Designing a minibinder against a bacterial DNA repair methyltransferase

We start with a helical binder of 65 residues, set against methylated-DNA--[protein]-cysteine S-methyltransferase, a protein that removes alkyl damage from DNA.

Target: MRLAYETGFGTGWVVFEGDTILETVLPGGSTPDTPICTDPPPEVEMLTACLDRYFGGDPNAWKPDQELVDRAHTPFLRAVYRVVSAIPPGHVMSYGEVAAAAGSPGAARAVGQAMARNRFAPIIPCHRVVPASGGIGRYGGGPDLKRAMLDMEAAGG

Starting binder: GFDEAMDRGLALIDAVKRDGLEHAEEYERQFREIVAELEAMDTDDPKAFAETLIDEYIVEMRLHQ

The predicted pose of the binder on its target:
Amino acid sequence: MRLAYETGFGTGWVVFEGDTILETVLPGGSTPDTPICTDPPPEVEMLTACLDRYFGGDPNAWKPDQELVDRAHTPFLRAVYRVVSAIPPGHVMSYGEVAAAAGSPGAARAVGQAMARNRFAPIIPCHRVVPASGGIGRYGGGPDLKRAMLDMEAAGG
Amino acid sequence: GFDEAMDRGLALIDAVKRDGLEHAEEYERQFREIVAELEAMDTDDPKAFAETLIDEYIVEMRLHQ
Repeated sequence: MRLAYETGFGTGWVVFEGDTILETVLPGGSTPDTPICTDPPPEVEMLTACLDRYFGGDPNAWKPDQELVDRAHTPFLRAVYRVVSAIPPGHVMSYGEVAAAAGSPGAARAVGQAMARNRFAPIIPCHRVVPASGGIGRYGGGPDLKRAMLDMEAAGG
Repeated sequence: GFDEAMDRGLALIDAVKRDGLEHAEEYERQFREIVAELEAMDTDDPKAFAETLIDEYIVEMRLHQ
């Protein structure tokens, strides 16, 4: 099942099965190959409302979600997502800093792949991970969306 | 080396996403070989990348069951 949220950056989606969130799709992303939901469970409805508020300019629309972090099946990936989930709005970390904080200081490229494969953006806020060189880096929703999100968060909402 | 194994691992995940359970035995064999190759490398990055591949493979297999 999928449920839309609409933003100034385009349509995003929450993908779910029963009460379980499977994936979030950033605005302007590909439409999931799942049926449209007409009667969403409360948990899905609440998450969609949080995404609406966030992309409407509220950088504090949700709190860190340990349950989503715990869905990672391997220790490295859980550690990375735990570190990333703790980055507050208005702050960033480099890929190398995330790797070191996750206990694998040499694993900056693996962190980059973990960010690229994040199924729960922006709830797990991989947009807050940037290159040490000072550029914007890559983002599943594209660099313009990543910049807009970081600028909104830095301004305090 | 690491770049080649990474490319093969990502291509295999894409193949699993595309084909579902078709060819599952062959894909599992290839997956095990790639992970073993990465884990045998003596640095943090290949070992950590293997963990991201394992996670994604588990997710994809579960989605197709």

Every structure here is modelled, and every verdict on binding is a prediction drawn from that model, not a measurement.

The binder lies on the target mainly by its third helix. Near that helix's start, D44 and D45 meet the target's stretch from S104 to A110. In the middle, A48, E51 and T52 gather around target F76, while farther along D55 meets target H73 and E56 pairs with target R117. From the first helix, F2 and D3 reach target R109. We compare each mutant with the best design so far, which we call the reference.

1. Do D44E and E51F make the predicted association with the target less stable? Yes, less stable. The longer E44 hydrogen-bonds to target S104 but gives up G106 and A107, including the bond to the G106 backbone. F51 adds contact with target P75, yet its ring cannot make the glutamate's hydrogen bond to the F76 backbone. Either loss could matter.

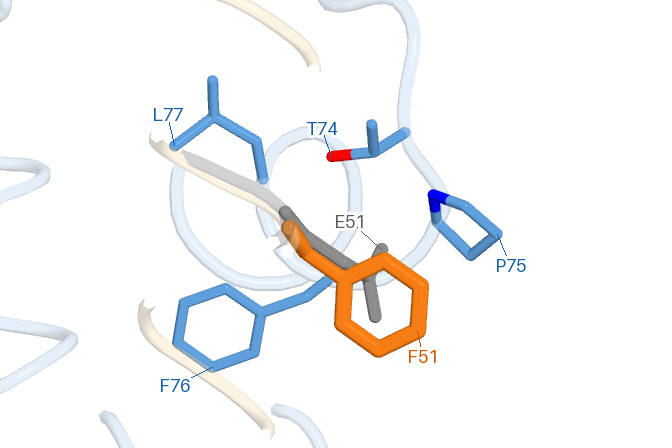
E51F beside target T74, P75, F76 and L77, with the old side chain gray, the new one orange and the target's residues blue. In every panel, a dashed line is a polar contact in that particular model; some don't hold up in repeat predictions, and the text doesn't count them.

2. Is the binder predicted to bind better with F2W, K17Y, D45I and F49N? No, far worse, and the model cannot place it reliably. Before, F2 and D45 lay against target R109, F49 against Q113, and K17 near the like charge of R117. Isoleucine cannot reproduce D45's hydrogen bonds to the target backbone, which makes it a suspect, though the other edits may share the blame.

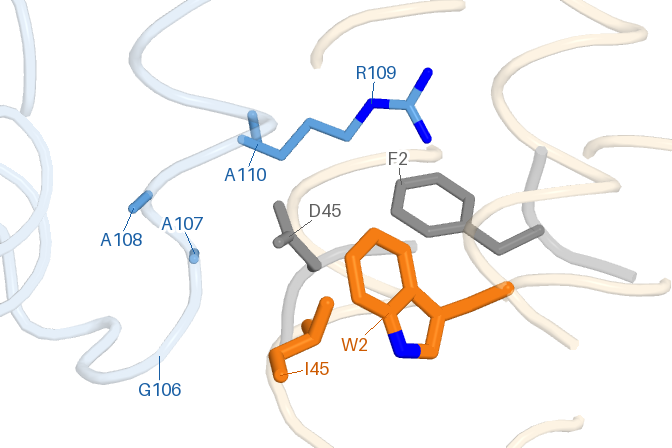
D45I and F2W with target residues G106 to A110.

3. Can D45Q and I54N be regarded as beneficial for engaging the target? No, they are predicted to be highly detrimental, and no dependable pose emerges. Glutamine is longer than aspartate and uncharged, so it may be a poor partner for the backbone of target R109 and A110. Asparagine, meanwhile, puts a polar group where I54 rested on target T74.

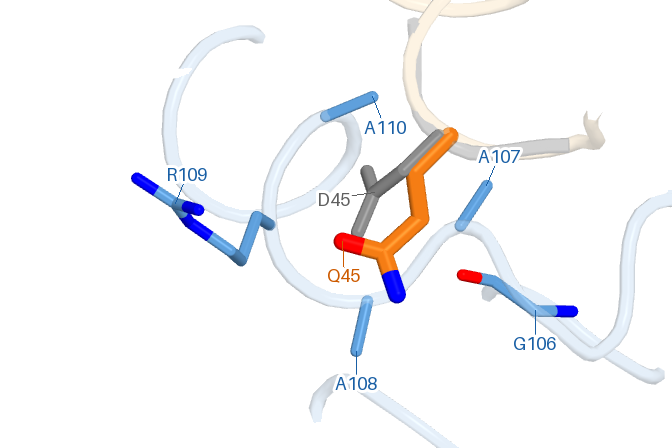
D45Q, laid onto the earlier design's pose, with target residues G106 to A110.

4. Better, worse or a tie: what is the prediction for F2H, I54L, I58F and V59A? Far worse. The original side chains touch target R109, T74, H73 and R119, respectively. Reshaping so much hydrophobic surface at once may spoil the fit, but the mutant's position is too uncertain for us to read new contacts.

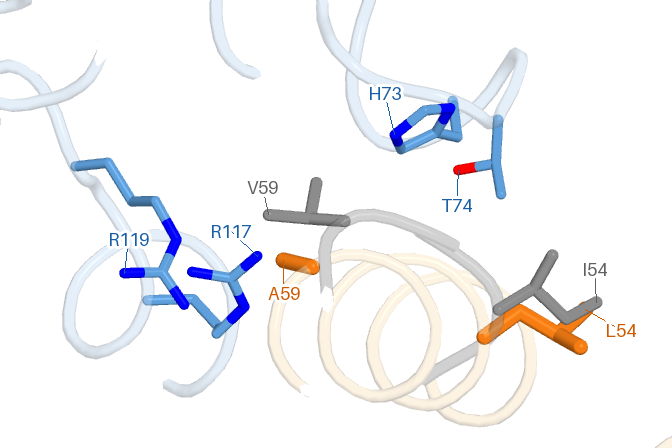
V59A and I54L with target H73, T74, R117 and R119.

5. Do D3Y and D14Y destabilize the modelled complex? Yes, it becomes less stable. Y3 leans on target R109 and hydrogen-bonds to it, but the salt bridge is gone. D14 only grazed target R117, and Y14 finds no lasting partner. Both edits remove negative charge facing an arginine-rich surface, which may contribute.

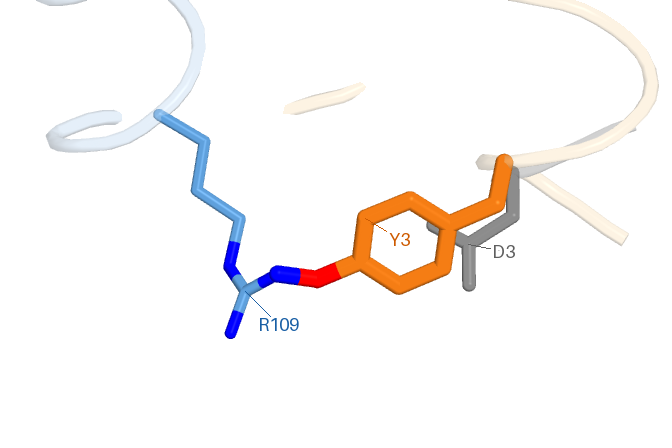
D3Y beside target R109.

6. Should we expect better binding with F2A and A5L? Yes, better. A2 gives up the ring's contact with target R109, and position 5 stays off the target. Elsewhere, binder M6 now rests on R109, D7 forms a salt bridge with it, and L10 meets target Q113. Perhaps the first helix settles more comfortably, although D44 and E51 each give up a hydrogen bond involving backbone. We carry both edits forward in a new reference.

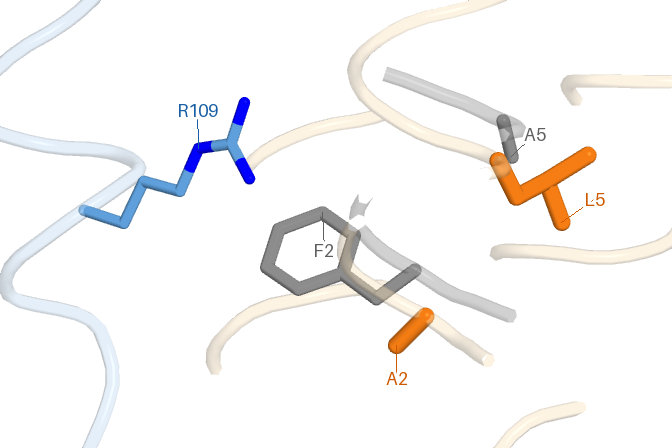
F2A and A5L with target R109.

7. Are M6Y and E51P beneficial in the model? No, strongly detrimental. Y6 leaves target R109 for a hydrogen bond to Q113, and the new contacts of binder D7 and L10 disappear. P51 still touches target T74 and F76 but hydrogen-bonds to neither. Proline also lacks the backbone NH that a helix uses, so it may distort the main binding helix.

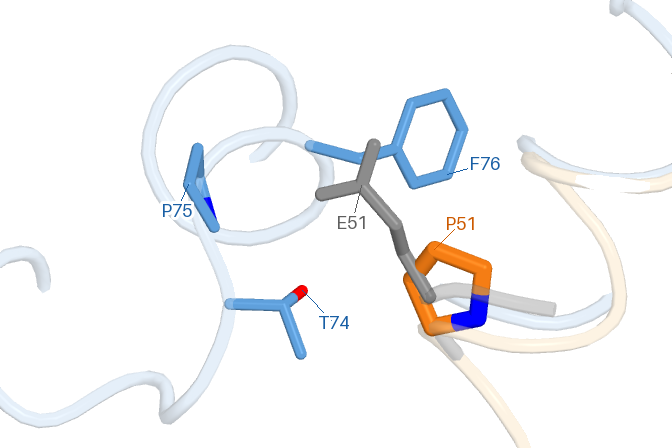
E51P beside target T74, P75 and F76.

8. How would you call the prediction for E56D with V59P: better, worse or a tie? Far worse. The shorter D56 keeps the salt bridge to target R117 but no longer lies against that side chain. P59 only brushes target R119, where valine sat snugly. Reduced packing and another proline within the helix are both plausible causes.

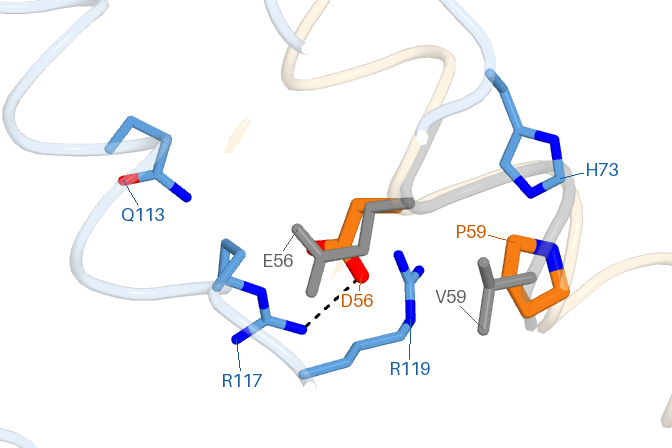
E56D and V59P with target H73, Q113, R117 and R119.

9. Do A48G and T52V leave the computed association less stable? No, it becomes more stable. G48 withdraws to a light touch on target F76 and A110. V52 swaps threonine's hydroxyl for a methyl, keeps target L77 and Q113, and trades F76 for A114, a largely nonpolar setting that should suit it. Binder D44 regains its bond to the target's G106 backbone, M6 moves from R109 to Q113, and the D7 and L10 contacts lapse. The helix may be seating more closely, and both edits join the reference.

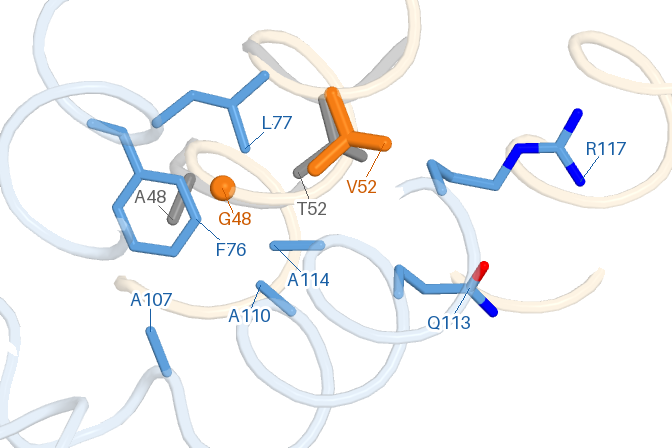
T52V and A48G with target F76, L77, A107, A110, Q113, A114 and R117.

10. Does predicted binding improve with D44T and G48W? No, it gets far worse. W48 spreads over target F76, S104, A107 and A110, but T44 loses its hold on the S104 to A107 loop. Binder D45 also loses its contacts with target A107 and R109. The large ring may wedge this end of the helix away, so that added contact in one place costs contact nearby.

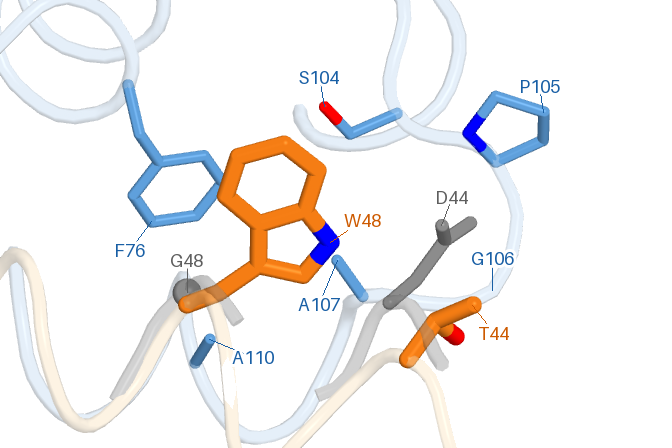
G48W and D44T with target F76, S104 to A107, and A110.

11. Can we count D44A and G48L as a predicted benefit? No, they are very detrimental. L48 presses on target F76 and A110, A44 lets go of the target loop, and binder V52 shifts from target A114 to R117. Again a larger residue at 48 comes with the loss of aspartate at 44, so we cannot separate their costs.

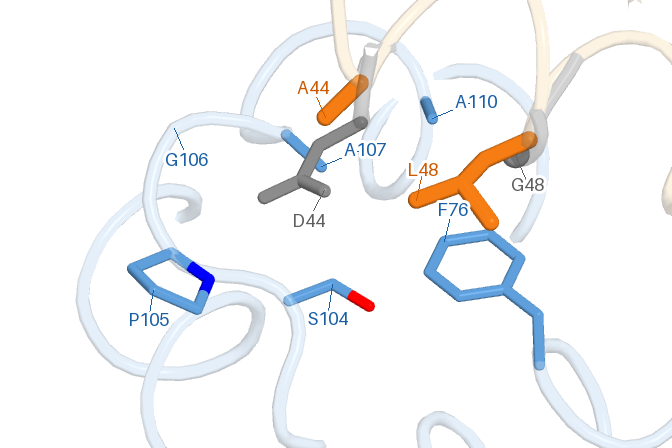
D44A and G48L with target F76, S104 to A107, and A110.

12. Is the D3Q and E51A mutant predicted to be better, worse or tied? Tied, so the reference stays. Q3 replaces the salt bridge to target R109 with a hydrogen bond. A51 loses the glutamate's side-chain hydrogen bonds, yet still touches target T74 and F76 and bonds to T74 through its own backbone. Those charges seem dispensable, so lost side-chain bonds alone probably do not explain mutants 1 and 7.

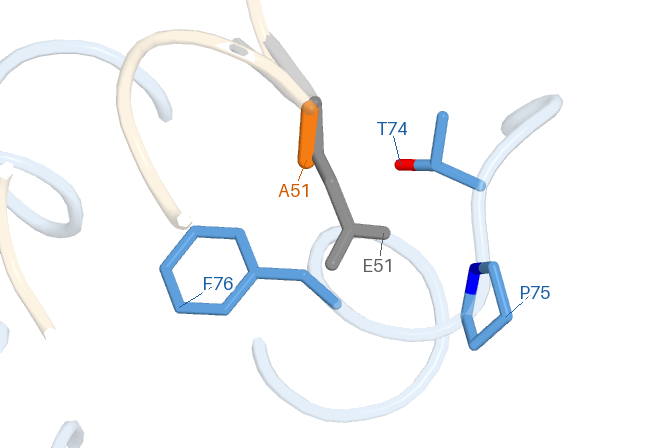
E51A beside target T74, P75 and F76.

13. Do D42G, D44P, R62E and L63R lower the predicted stability of the complex? No, they raise it. R63 makes a salt bridge with target E23, where leucine had no steady partner. P44 keeps contact with target G106 and A107 without aspartate's hydrogen bond, and proline is generally comfortable at the start of a helix. G42 stays off the target, E62 skims target H73 as arginine did, and binder V52 adds target R117. The salt bridge is an attractive explanation, though not an isolated one, and all four edits enter the reference.

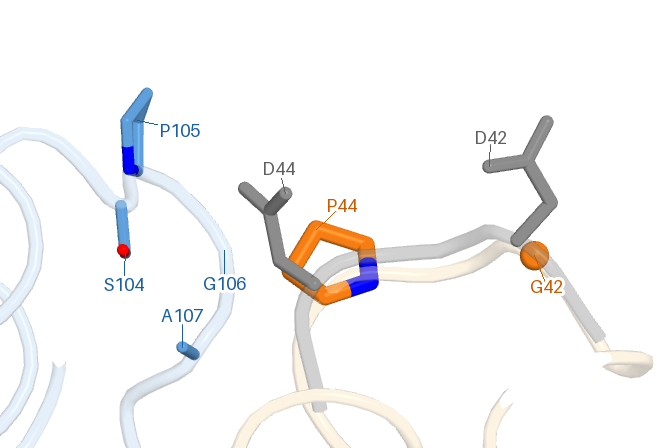
D44P and D42G with target S104, P105, G106 and A107.

14. Does the model have the binder binding better with G48Y and E62Y? No, worse. Y48 reaches target F76, S104 and A107 and hydrogen-bonds to S104, while Y62 loses the faint contact with H73. Binder D55 gains a hydrogen bond to target H73, but P44 loses target A107 and D45 its bond to the A108 backbone. With position 44 unedited this time, crowding at 48 becomes a more persuasive reading.

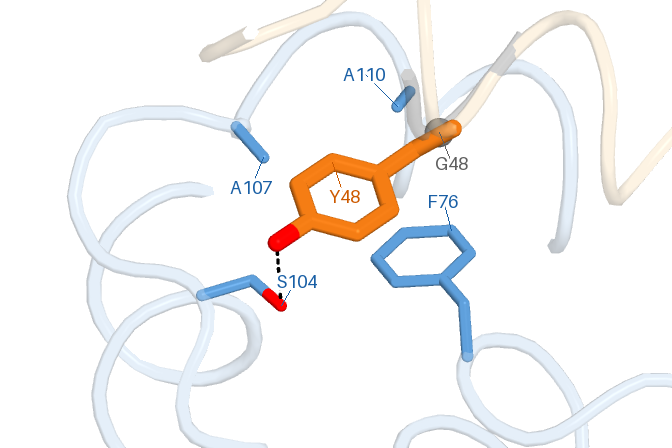
G48Y with target F76, S104, A107 and A110.

15. Are F31L and P44D expected to benefit engagement? No, together they are inconsequential. Position 31, in the second helix, stays away from the target. The restored D44 recovers target S104 and the hydrogen bond to the G106 backbone, while binder V52 loses target A114 and R117. Aspartate and proline both appear workable at 44, so proline alone is unlikely to explain mutant 13. The reference keeps P44.

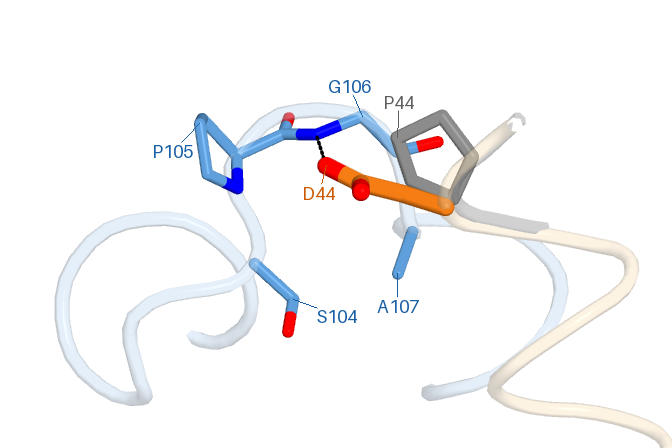
P44D beside target S104, P105, G106 and A107.

16. Where does the prediction put L10M with P44R: better, worse or tied? Worse. M10 makes firmer contact with target R117 than leucine did, and binder D45 gains a salt bridge to target R109. R44, however, only grazes the target's P105 to A107 stretch. A long, flexible, positive side chain may fit poorly on this compact loop near R109.

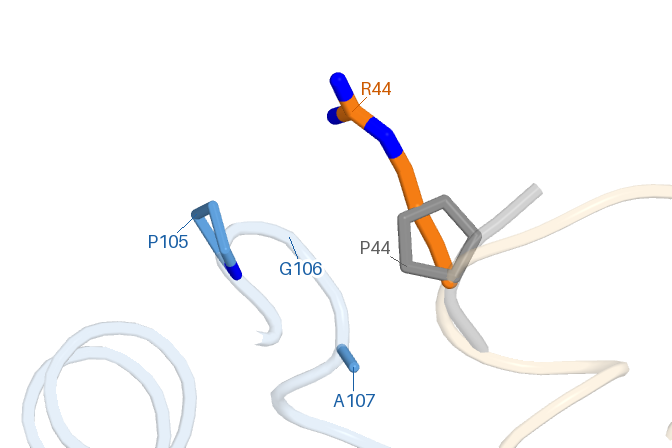
P44R beside target P105, G106 and A107.

17. Do D45N, E51R, E56S and E62L make the modelled association less stable? Yes, much less, and no trustworthy pose remains. In the reference, D45 bonds to the target backbone from A108 to A110, E51 to T74 and F76, and E56 pairs with R117, while E62 hardly meets H73. The edits strip all four negative charges and add a positive one, which probably suits the target's arginines badly. Even asparagine, close to aspartate in shape, may not substitute at 45, though we cannot single it out.

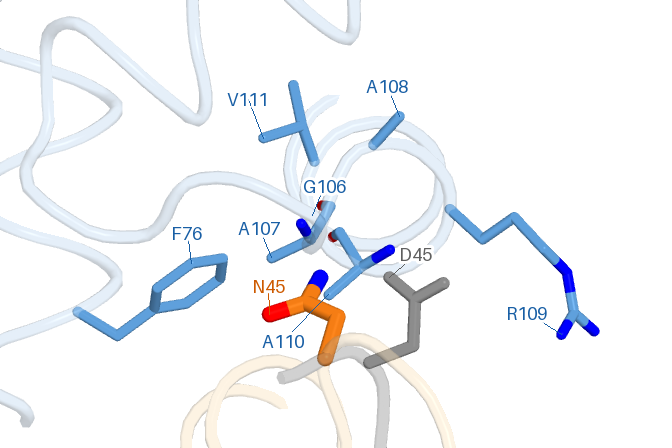
D45N, laid onto the earlier design's pose, with target F76 and G106 to V111.

The best design overall is mutant 13, which carries F2A, A5L, D42G, D44P, A48G, T52V, R62E and L63R. It is predicted to bind far better than the starting design, with a confidently modelled interface.

Final binder: GADELMDRGLALIDAVKRDGLEHAEEYERQFREIVAELEAMGTPDPKGFAEVLIDEYIVEMERHQ

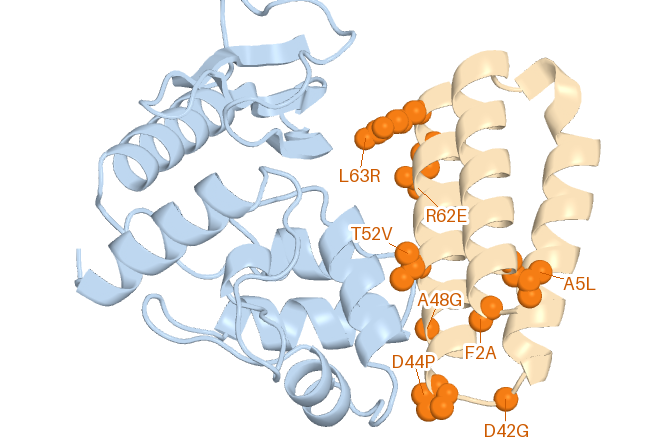
The whole final complex, with the target pale blue, the binder pale orange and the side chains that differ from the start as orange spheres.

So what does this target want? The predictions favor an unbroken third helix running from the target's G106 loop, past F76, to H73 and R119. At its start, they favor proline or aspartate at 44 and aspartate at 45, facing the target backbone from A108 to A110. Every mutant that replaces D45 loses a reliable pose, though each has other edits too. Position 48 does best very small, alongside a nonpolar valine at 52 against target L77, Q113 and A114.

The favored design also keeps hydrophobic F49, I54, I58 and V59 on the target, and matches charges: E56 with target R117, D55 with R119, and R63 with E23. On the first helix, M6 rests on target Q113 and D3 pairs with R109. There is some latitude, since glutamine at 3 and alanine at 51 are tolerated together. The predictions argue against bulk at 48, long side chains at 44, proline within the body of the binding helix, and wholesale removal of negative charge.